Designing a minibinder against Orchesella cincta deoxyuridine 5'-triphosphate nucleotidohydrolase

This site on the deoxyuridine 5'-triphosphate nucleotidohydrolase of Orchesella cincta mixes exposed strand backbone, hydrophobic side chains and charged residues. A binder must cover the nonpolar surface while finding partners for the polar groups it takes away from water. All structures here are computed, as is every verdict on binding.

Target: MIDEVGFIKESRFAEIPTKAYEDSAGFDLYCVHPTVIHPGATVKIDTKIGVVLPPGTYGRIAGRSGVSLRGGVIDRNYYGTIGVIMYNSSKTMFRIDHKDRIGQLIVEKIVEGKGIVVERIGAPGTSDDSSERGCRGFGSSGI

Starting binder: DDSDLTLPYGEVVRLNNDEASVRRFAARLVEWLARRLGATITATLRPDPDNPDAWLLDYVARRDGRARPQRVTIYPQPN

Computed backbone of the complex, before any changes:
């Protein structure tokens, strides 16, 4: 059985993230409350969608064409709603309406390399069976 | 920010309708709820008698002597 992503609607107006087609890289994220981003401003757009990630994965928020994003990783311990941080680098207002696509969520597997047998192939008595210590996720700092 | 022991809206969508997959997902959802609400969660899962494609997760969240029940409907989608 393959584990799956679950989406929690935290507003009746939230739009469930969708793939545009079967092989698309991620799930489209949608705006709930209309928002204006003034030139030079950064705004967090709340999708009102929570996500339950499969074990051993994390979420990455990627931009759509024509929109700059400033953030991109959903912490494995994050249990709030997905927010998309958007920056308007243009000289004109940028309007985002209800149901506009504002980014995409890409679910990626965490590569176990930190603190497991990466450095000593063939030394079975030295493996770290406390996977909590060695398998919390590569690149994580201080969690 | 939220001090409630319930979700603001009780719908969850997942992609598959296989019963074993739904039970595994429900276990992850219970863990997610426990952390989201900061609470101890007890829950039961059963098919929705009014919607054969849906499942009902009835849970009670407990924290600091408070207890709040909620029903969450899980809508698996066909492949």
């Amino acid at each position: 059985m393959i584990d799956e992503v679950g989406f929690i609607k935290e507003s009746r107006f939230a739009e469930i993230p969708t793939k545009a087609y079967e092989d698309s890289a991620g799930f489209d994220l949608y705006c709930v409350h209309p928002t204006v981003i003034h030139p030079g401003a950064t705004v967090k757009i709340d999708t009102k969608i929570g996500v339950v990630l499969p074990p051993g994965t994390y979420g990455r928020i990627a931009g759509r064409s024509g929109v700059s994003l400033r953030g991109g990783v959903i912490d494995r311990n994050y249990y709030g709603t997905i927010g998309v941080i958007m920056y308007n680098s243009s000289k004109t207002m940028f309007r985002i309406d209800h149901k506009d696509r504002i980014g995409q969520l890409i679910v990626e597997k965490i590569v176990e390399g930190k603190g497991i047998v990466v450095e000593r192939i063939g030394a079975p008595g030295t493996s770290d069976d406390s996977s909590e210590r060695g398998c919390r996720g590569f690149g994580s700092s201080g969690i | 920010d939220d001090s409630d022991l319930t979700l603001p809206y009780g719908e969850v969508v997942r992609l598959n309708n296989d019963e074993a997959s739904v039970r595994r997902f429900a276990a992850r959802l219970v863990e997610w709820l426990a952390r989201r609400l900061g609470a101890t969660i007890t829950a039961t899962l059963r098919p929705d008698p009014d919607n054969p494609d849906a499942w009902l997760l009835d849970y009670v969240a407990r924290r600091d002597g408070r207890a709040r029940p909620q029903r969450v409907t899980i809508y698996p989608q066909p492949n």

The 79-residue binder lays its first strand along the target's N-terminal strand and its first helix alongside. Each design mutates the incumbent, the best binder so far.

Y9→D replaces a loop tyrosine lying against target K9, E10, S11 and R12. The predicted hold on the target loosens. Aspartate reaches only K9, suggesting that the ring's broad coverage is worth more than a negative charge.

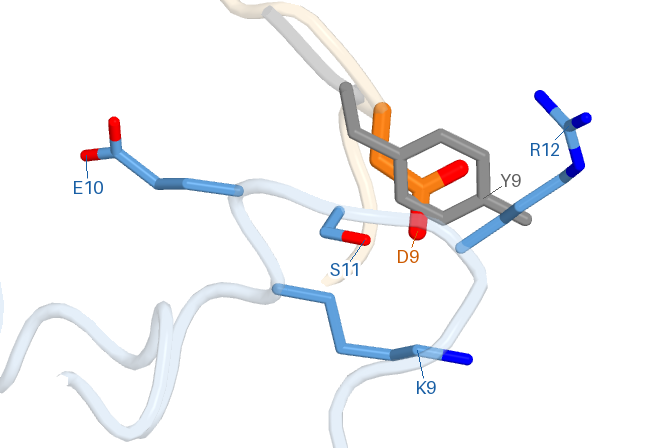
Y9→D beside target K9, E10, S11 and R12, with the old side chain gray, the new one orange and target residues blue. The close-ups each come from a single predicted structure, whose polar contacts are dashed; some don't hold up in repeat predictions, and the text doesn't count them.

L29→W enlarges a helix leucine that grazes target I8 and V52. Computed binding is weaker than the incumbent's. Tryptophan does pack against both, so the contacts leave the loss unexplained.

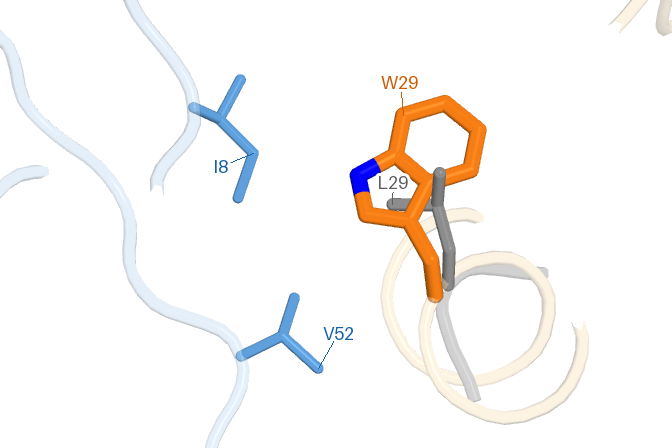
L29→W with target I8 and V52.

Consider R36→W, where the helix arginine forms a salt bridge with target E10, rests against Y79 and hydrogen-bonds to its backbone. Predicted binding worsens sharply. The complex cannot be modelled reliably, but tryptophan cannot supply the charge, which may be the problem.

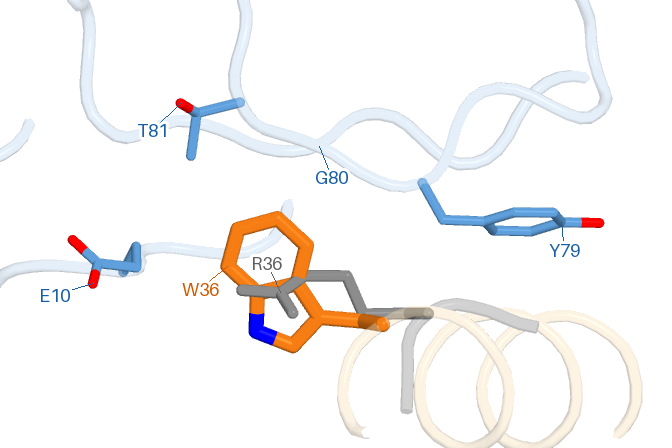
R36→W with target E10, Y79, G80 and T81.

P8→K changes a loop proline resting on target E10. Against the incumbent, it is predicted to be about equivalent. Lysine only brushes E10, so a nearby opposite charge apparently earns little by itself.

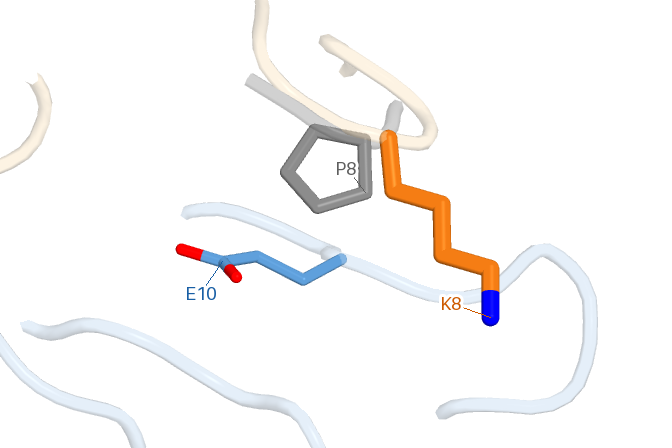
P8→K with target E10.

R14→L/L15→I alters the first strand, where arginine skims target E4 and V5, and leucine contacts F27 and bonds to E4 through its backbone. The modelled hold tightens greatly, and this becomes the incumbent. Binder L14 packs on target E4, while I15 contacts V5 and F27 and pairs with the V5 backbone. Binder N16 and S21 gain hydrogen bonds to target D3 and E4, respectively. Isoleucine's preference for strands may help, though neither mutation can be credited separately.

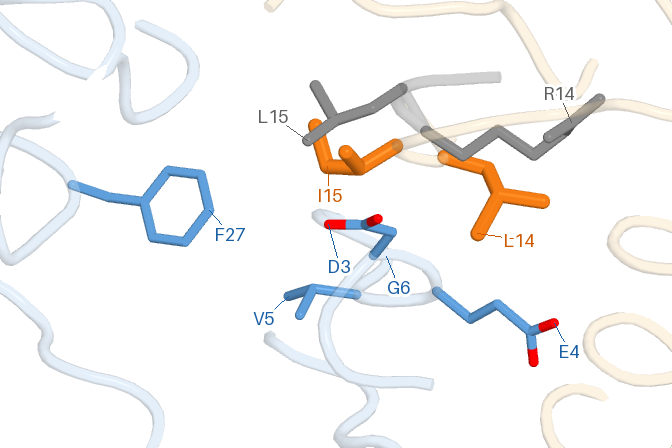
R14→L/L15→I with target D3, E4, V5, G6 and F27.

F25→L shrinks a helix residue covering target G6 and V52. Predicted affinity falls far below the incumbent's. Leucine touches the same residues, but a flat ring probably fits better over glycine, whose lack of a side chain leaves the backbone exposed.

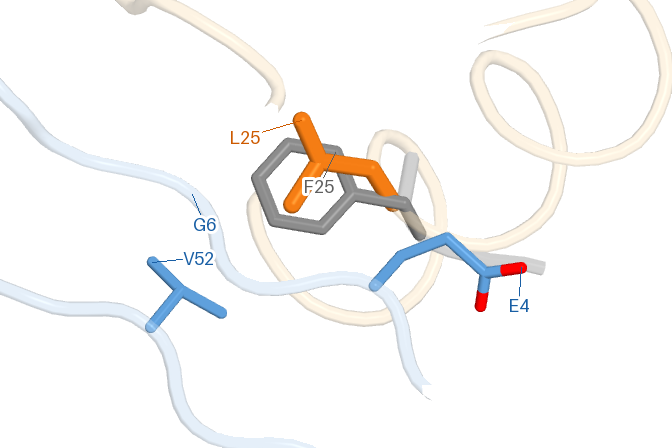
F25→L with target E4, G6 and V52.

Take I15→L/W32→Y. The isoleucine contacts target V5 and F27; the helix tryptophan covers I8, V52 and Y79 and hydrogen-bonds to the V51 backbone. Predicted binding barely moves, and neither mutation is kept. Leucine trades V5 for D3. Tyrosine preserves the packing without the V51 bond, and binder R36 loses its bond to target Y79. Aromatic coverage may suffice at position 32, although the mutations could offset each other.

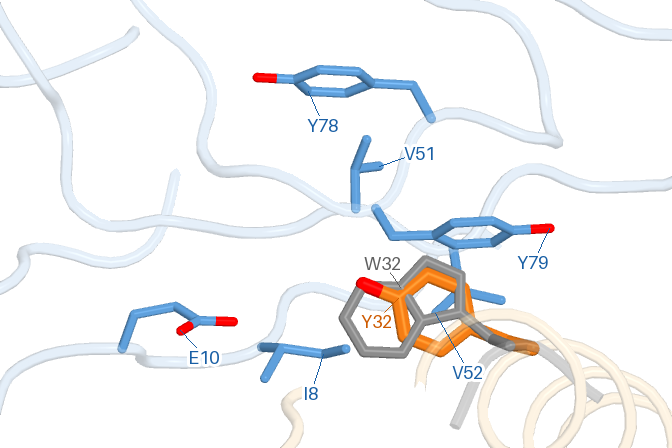
W32→Y with target I8, E10, V51, V52, Y78 and Y79.

V13→A/R24→Q changes a strand valine that pairs with the target F7 backbone and touches I16, and a helix arginine salt-bridged to E4. The design and the incumbent are computed to be roughly equal. Alanine keeps the valine's contacts, and binder Q77 now meets target I16. Glutamine has no lasting partner, and binder N16 and S21 lose their hydrogen bonds, so these polar links seem dispensable here.

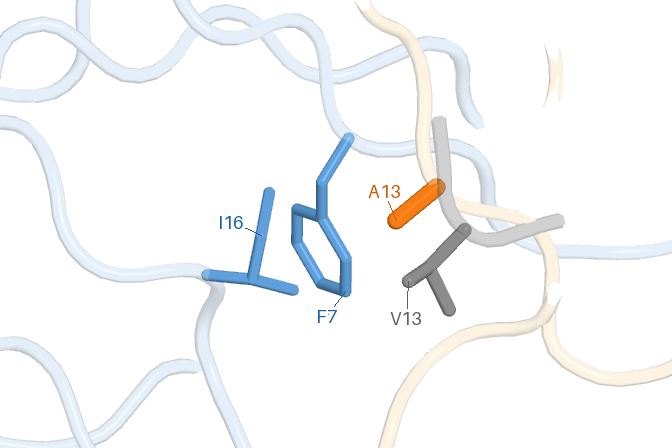
V13→A with target F7 and I16.

E11→W replaces a strand glutamate whose backbone pairs with target K9. The hold is predicted to slacken. Tryptophan keeps the pairing and adds packing on K9; losing a negative charge beside that lysine may outweigh the added contact.

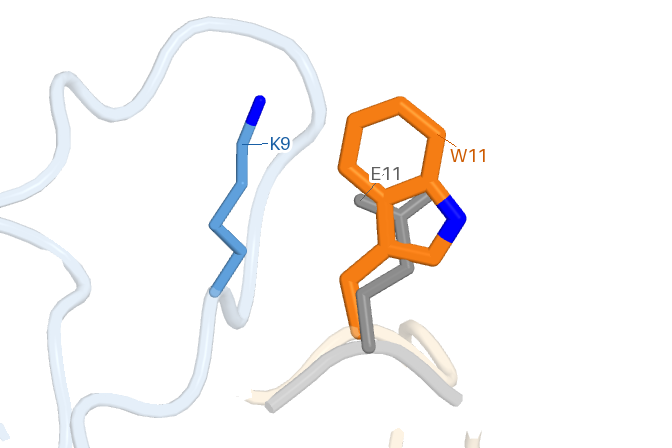
E11→W with target K9.

L14→N/F25→M replaces the leucine on target E4 and the ring over G6 and V52. Computed binding is far weaker than the incumbent's. Asparagine makes only glancing contacts, methionine spreads across target E4, V5, G6 and V52, and binder S21 and R28 lose hydrogen bonds to E4. The result fits a need for the ring, but either mutation could be responsible.

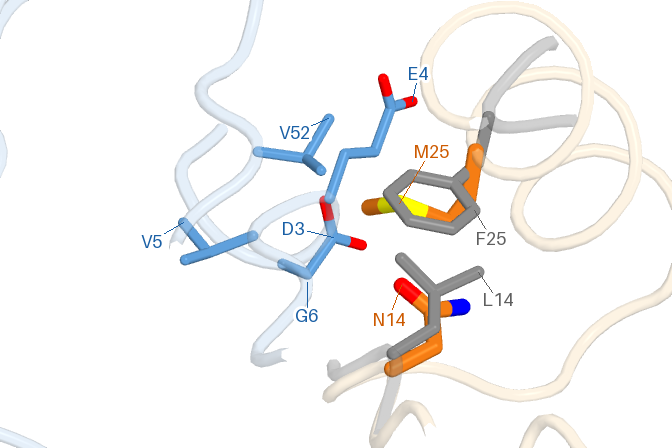
L14→N/F25→M with target D3, E4, V5, G6 and V52.

Consider R28→H. This helix arginine hydrogen-bonds to the backbones of target E4 and L53, salt-bridges E4 and contacts P55. Modelled binding worsens. Only the P55 contact survives, probably because histidine lacks the reach and charge to maintain the polar network.

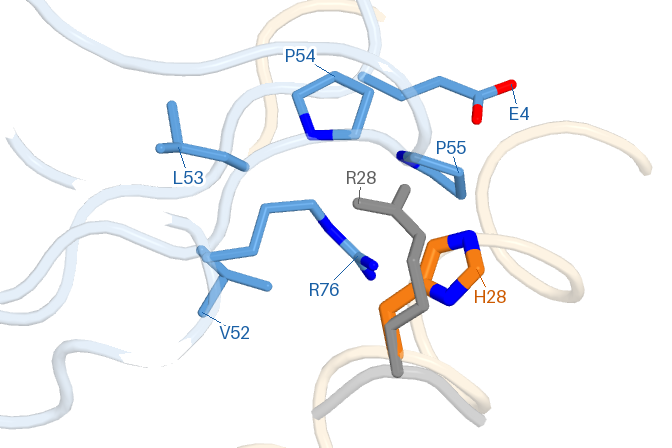
R28→H with target E4, V52, L53, P54, P55 and R76.

Q77→V alters a fourth-strand glutamine that just reaches target T18. It is predicted to be stronger than the incumbent and replaces it. Valine makes no consistent target contact, but binder I15 gains backbone pairing with target E4. The benefit may be indirect, with a strand-favoring residue steadying the binder's sheet.

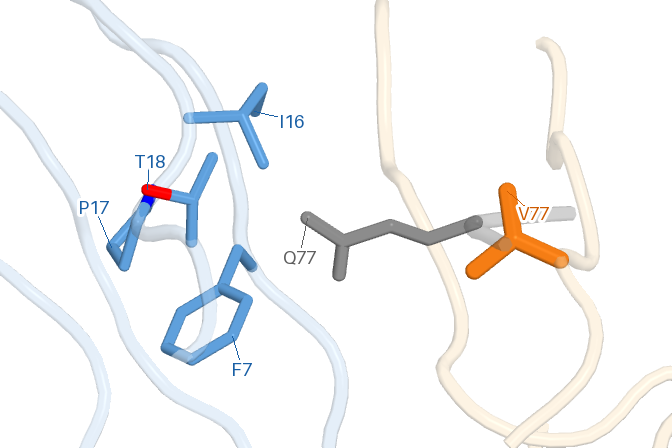
Q77→V with target F7, I16, P17 and T18.

R35→V/N79→L changes a helix arginine resting on target Y79 and the terminal asparagine, which grazes D3. The predicted hold is essentially unchanged, so the incumbent stays. Valine still meets Y79, and leucine packs on target M1 and D3, apparently for no net gain.

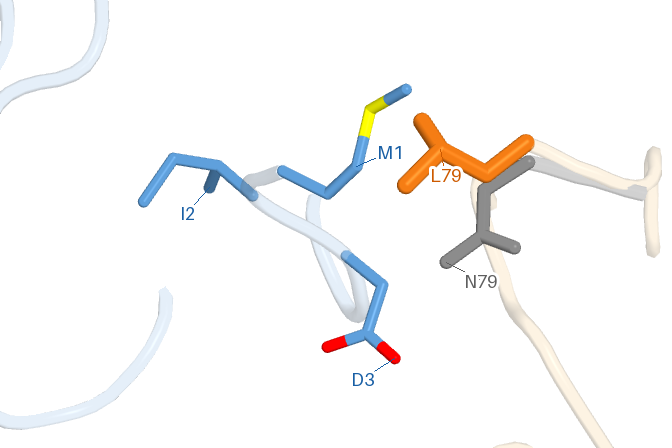
N79→L with target M1, I2 and D3.

F25→L, now made in the incumbent carrying V77, again removes the ring from target G6 and V52. Predicted affinity is much lower. Leucine retains both contacts, but binder I15 loses its pairing with target E4, hinting that the ring also helps seat the neighboring strand.

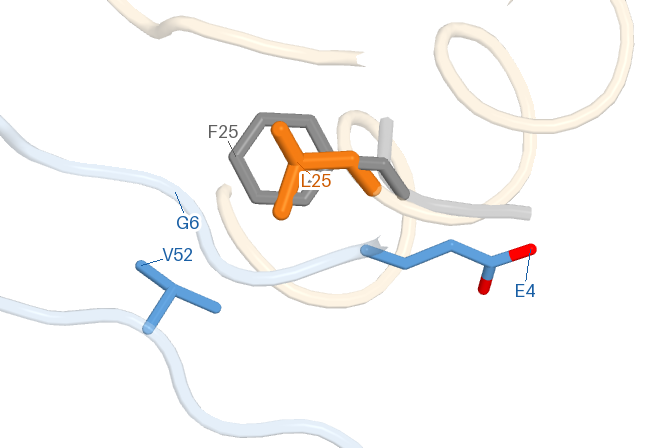
F25→L with target E4, G6 and V52.

Take L7→F/I15→L. The loop leucine skims target I8 and E10; the isoleucine pairs with the E4 and V5 backbones and contacts V5, F7 and F27. Computed binding worsens greatly. Phenylalanine packs on I8 and E10, while L15 keeps only the V5 pairing and F27 contact. Since I15→L was tolerated in another combination, phenylalanine may be at fault, but the background differs too.

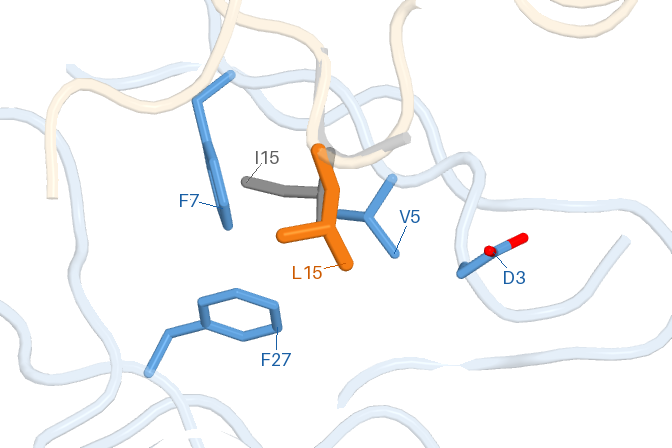
I15→L with target D3, V5, F7 and F27.

R35→H replaces the arginine lying on target Y79. It is computed to be stronger than the incumbent and is kept. Histidine also packs on Y79, and binder N79 settles against target D3. A compact ring may suit the tyrosine, though the contacts do little to explain the gain.

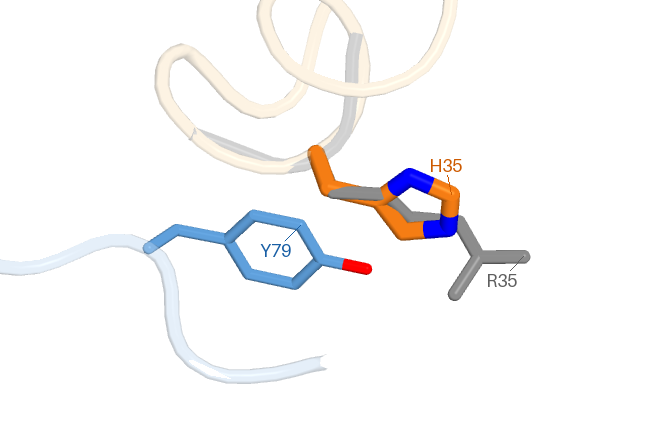
R35→H with target Y79.

The best design carries R14→L/L15→I/Q77→V/R35→H. It is predicted to bind far better than the starting binder, with a confidently modelled interface.

Final binder: DDSDLTLPYGEVVLINNDEASVRRFAARLVEWLAHRLGATITATLRPDPDNPDAWLLDYVARRDGRARPQRVTIYPVPN

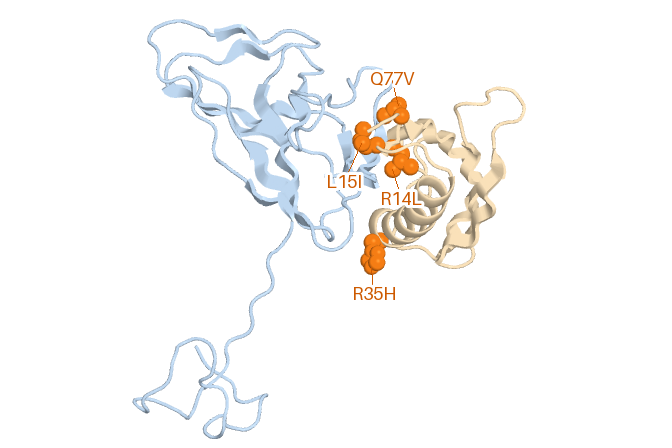
The final complex, with the target pale blue, the binder pale orange and side chains that differ from the start as orange spheres.

The predictions favor a binder whose strand pairs with target E4, V5, F7 and K9, with leucine and isoleucine together at binder positions 14 and 15. They favor binder F25 over target G6 and V52, Y9 across the K9 to R12 stretch, and an aromatic residue at position 32 against I8, V52 and Y79. Arginine is preferred at binder position 28, reaching target E4 and L53, and at 36, reaching E10 and Y79. Binder H35 and V77 add predicted gains, while positions 8, 13 and 24 appear more forgiving. The computed outcomes argue against giving up the rings at 9 and 25, replacing R28 or R36, or putting tryptophan at 11 or 29, where extra contact comes with weaker predicted binding.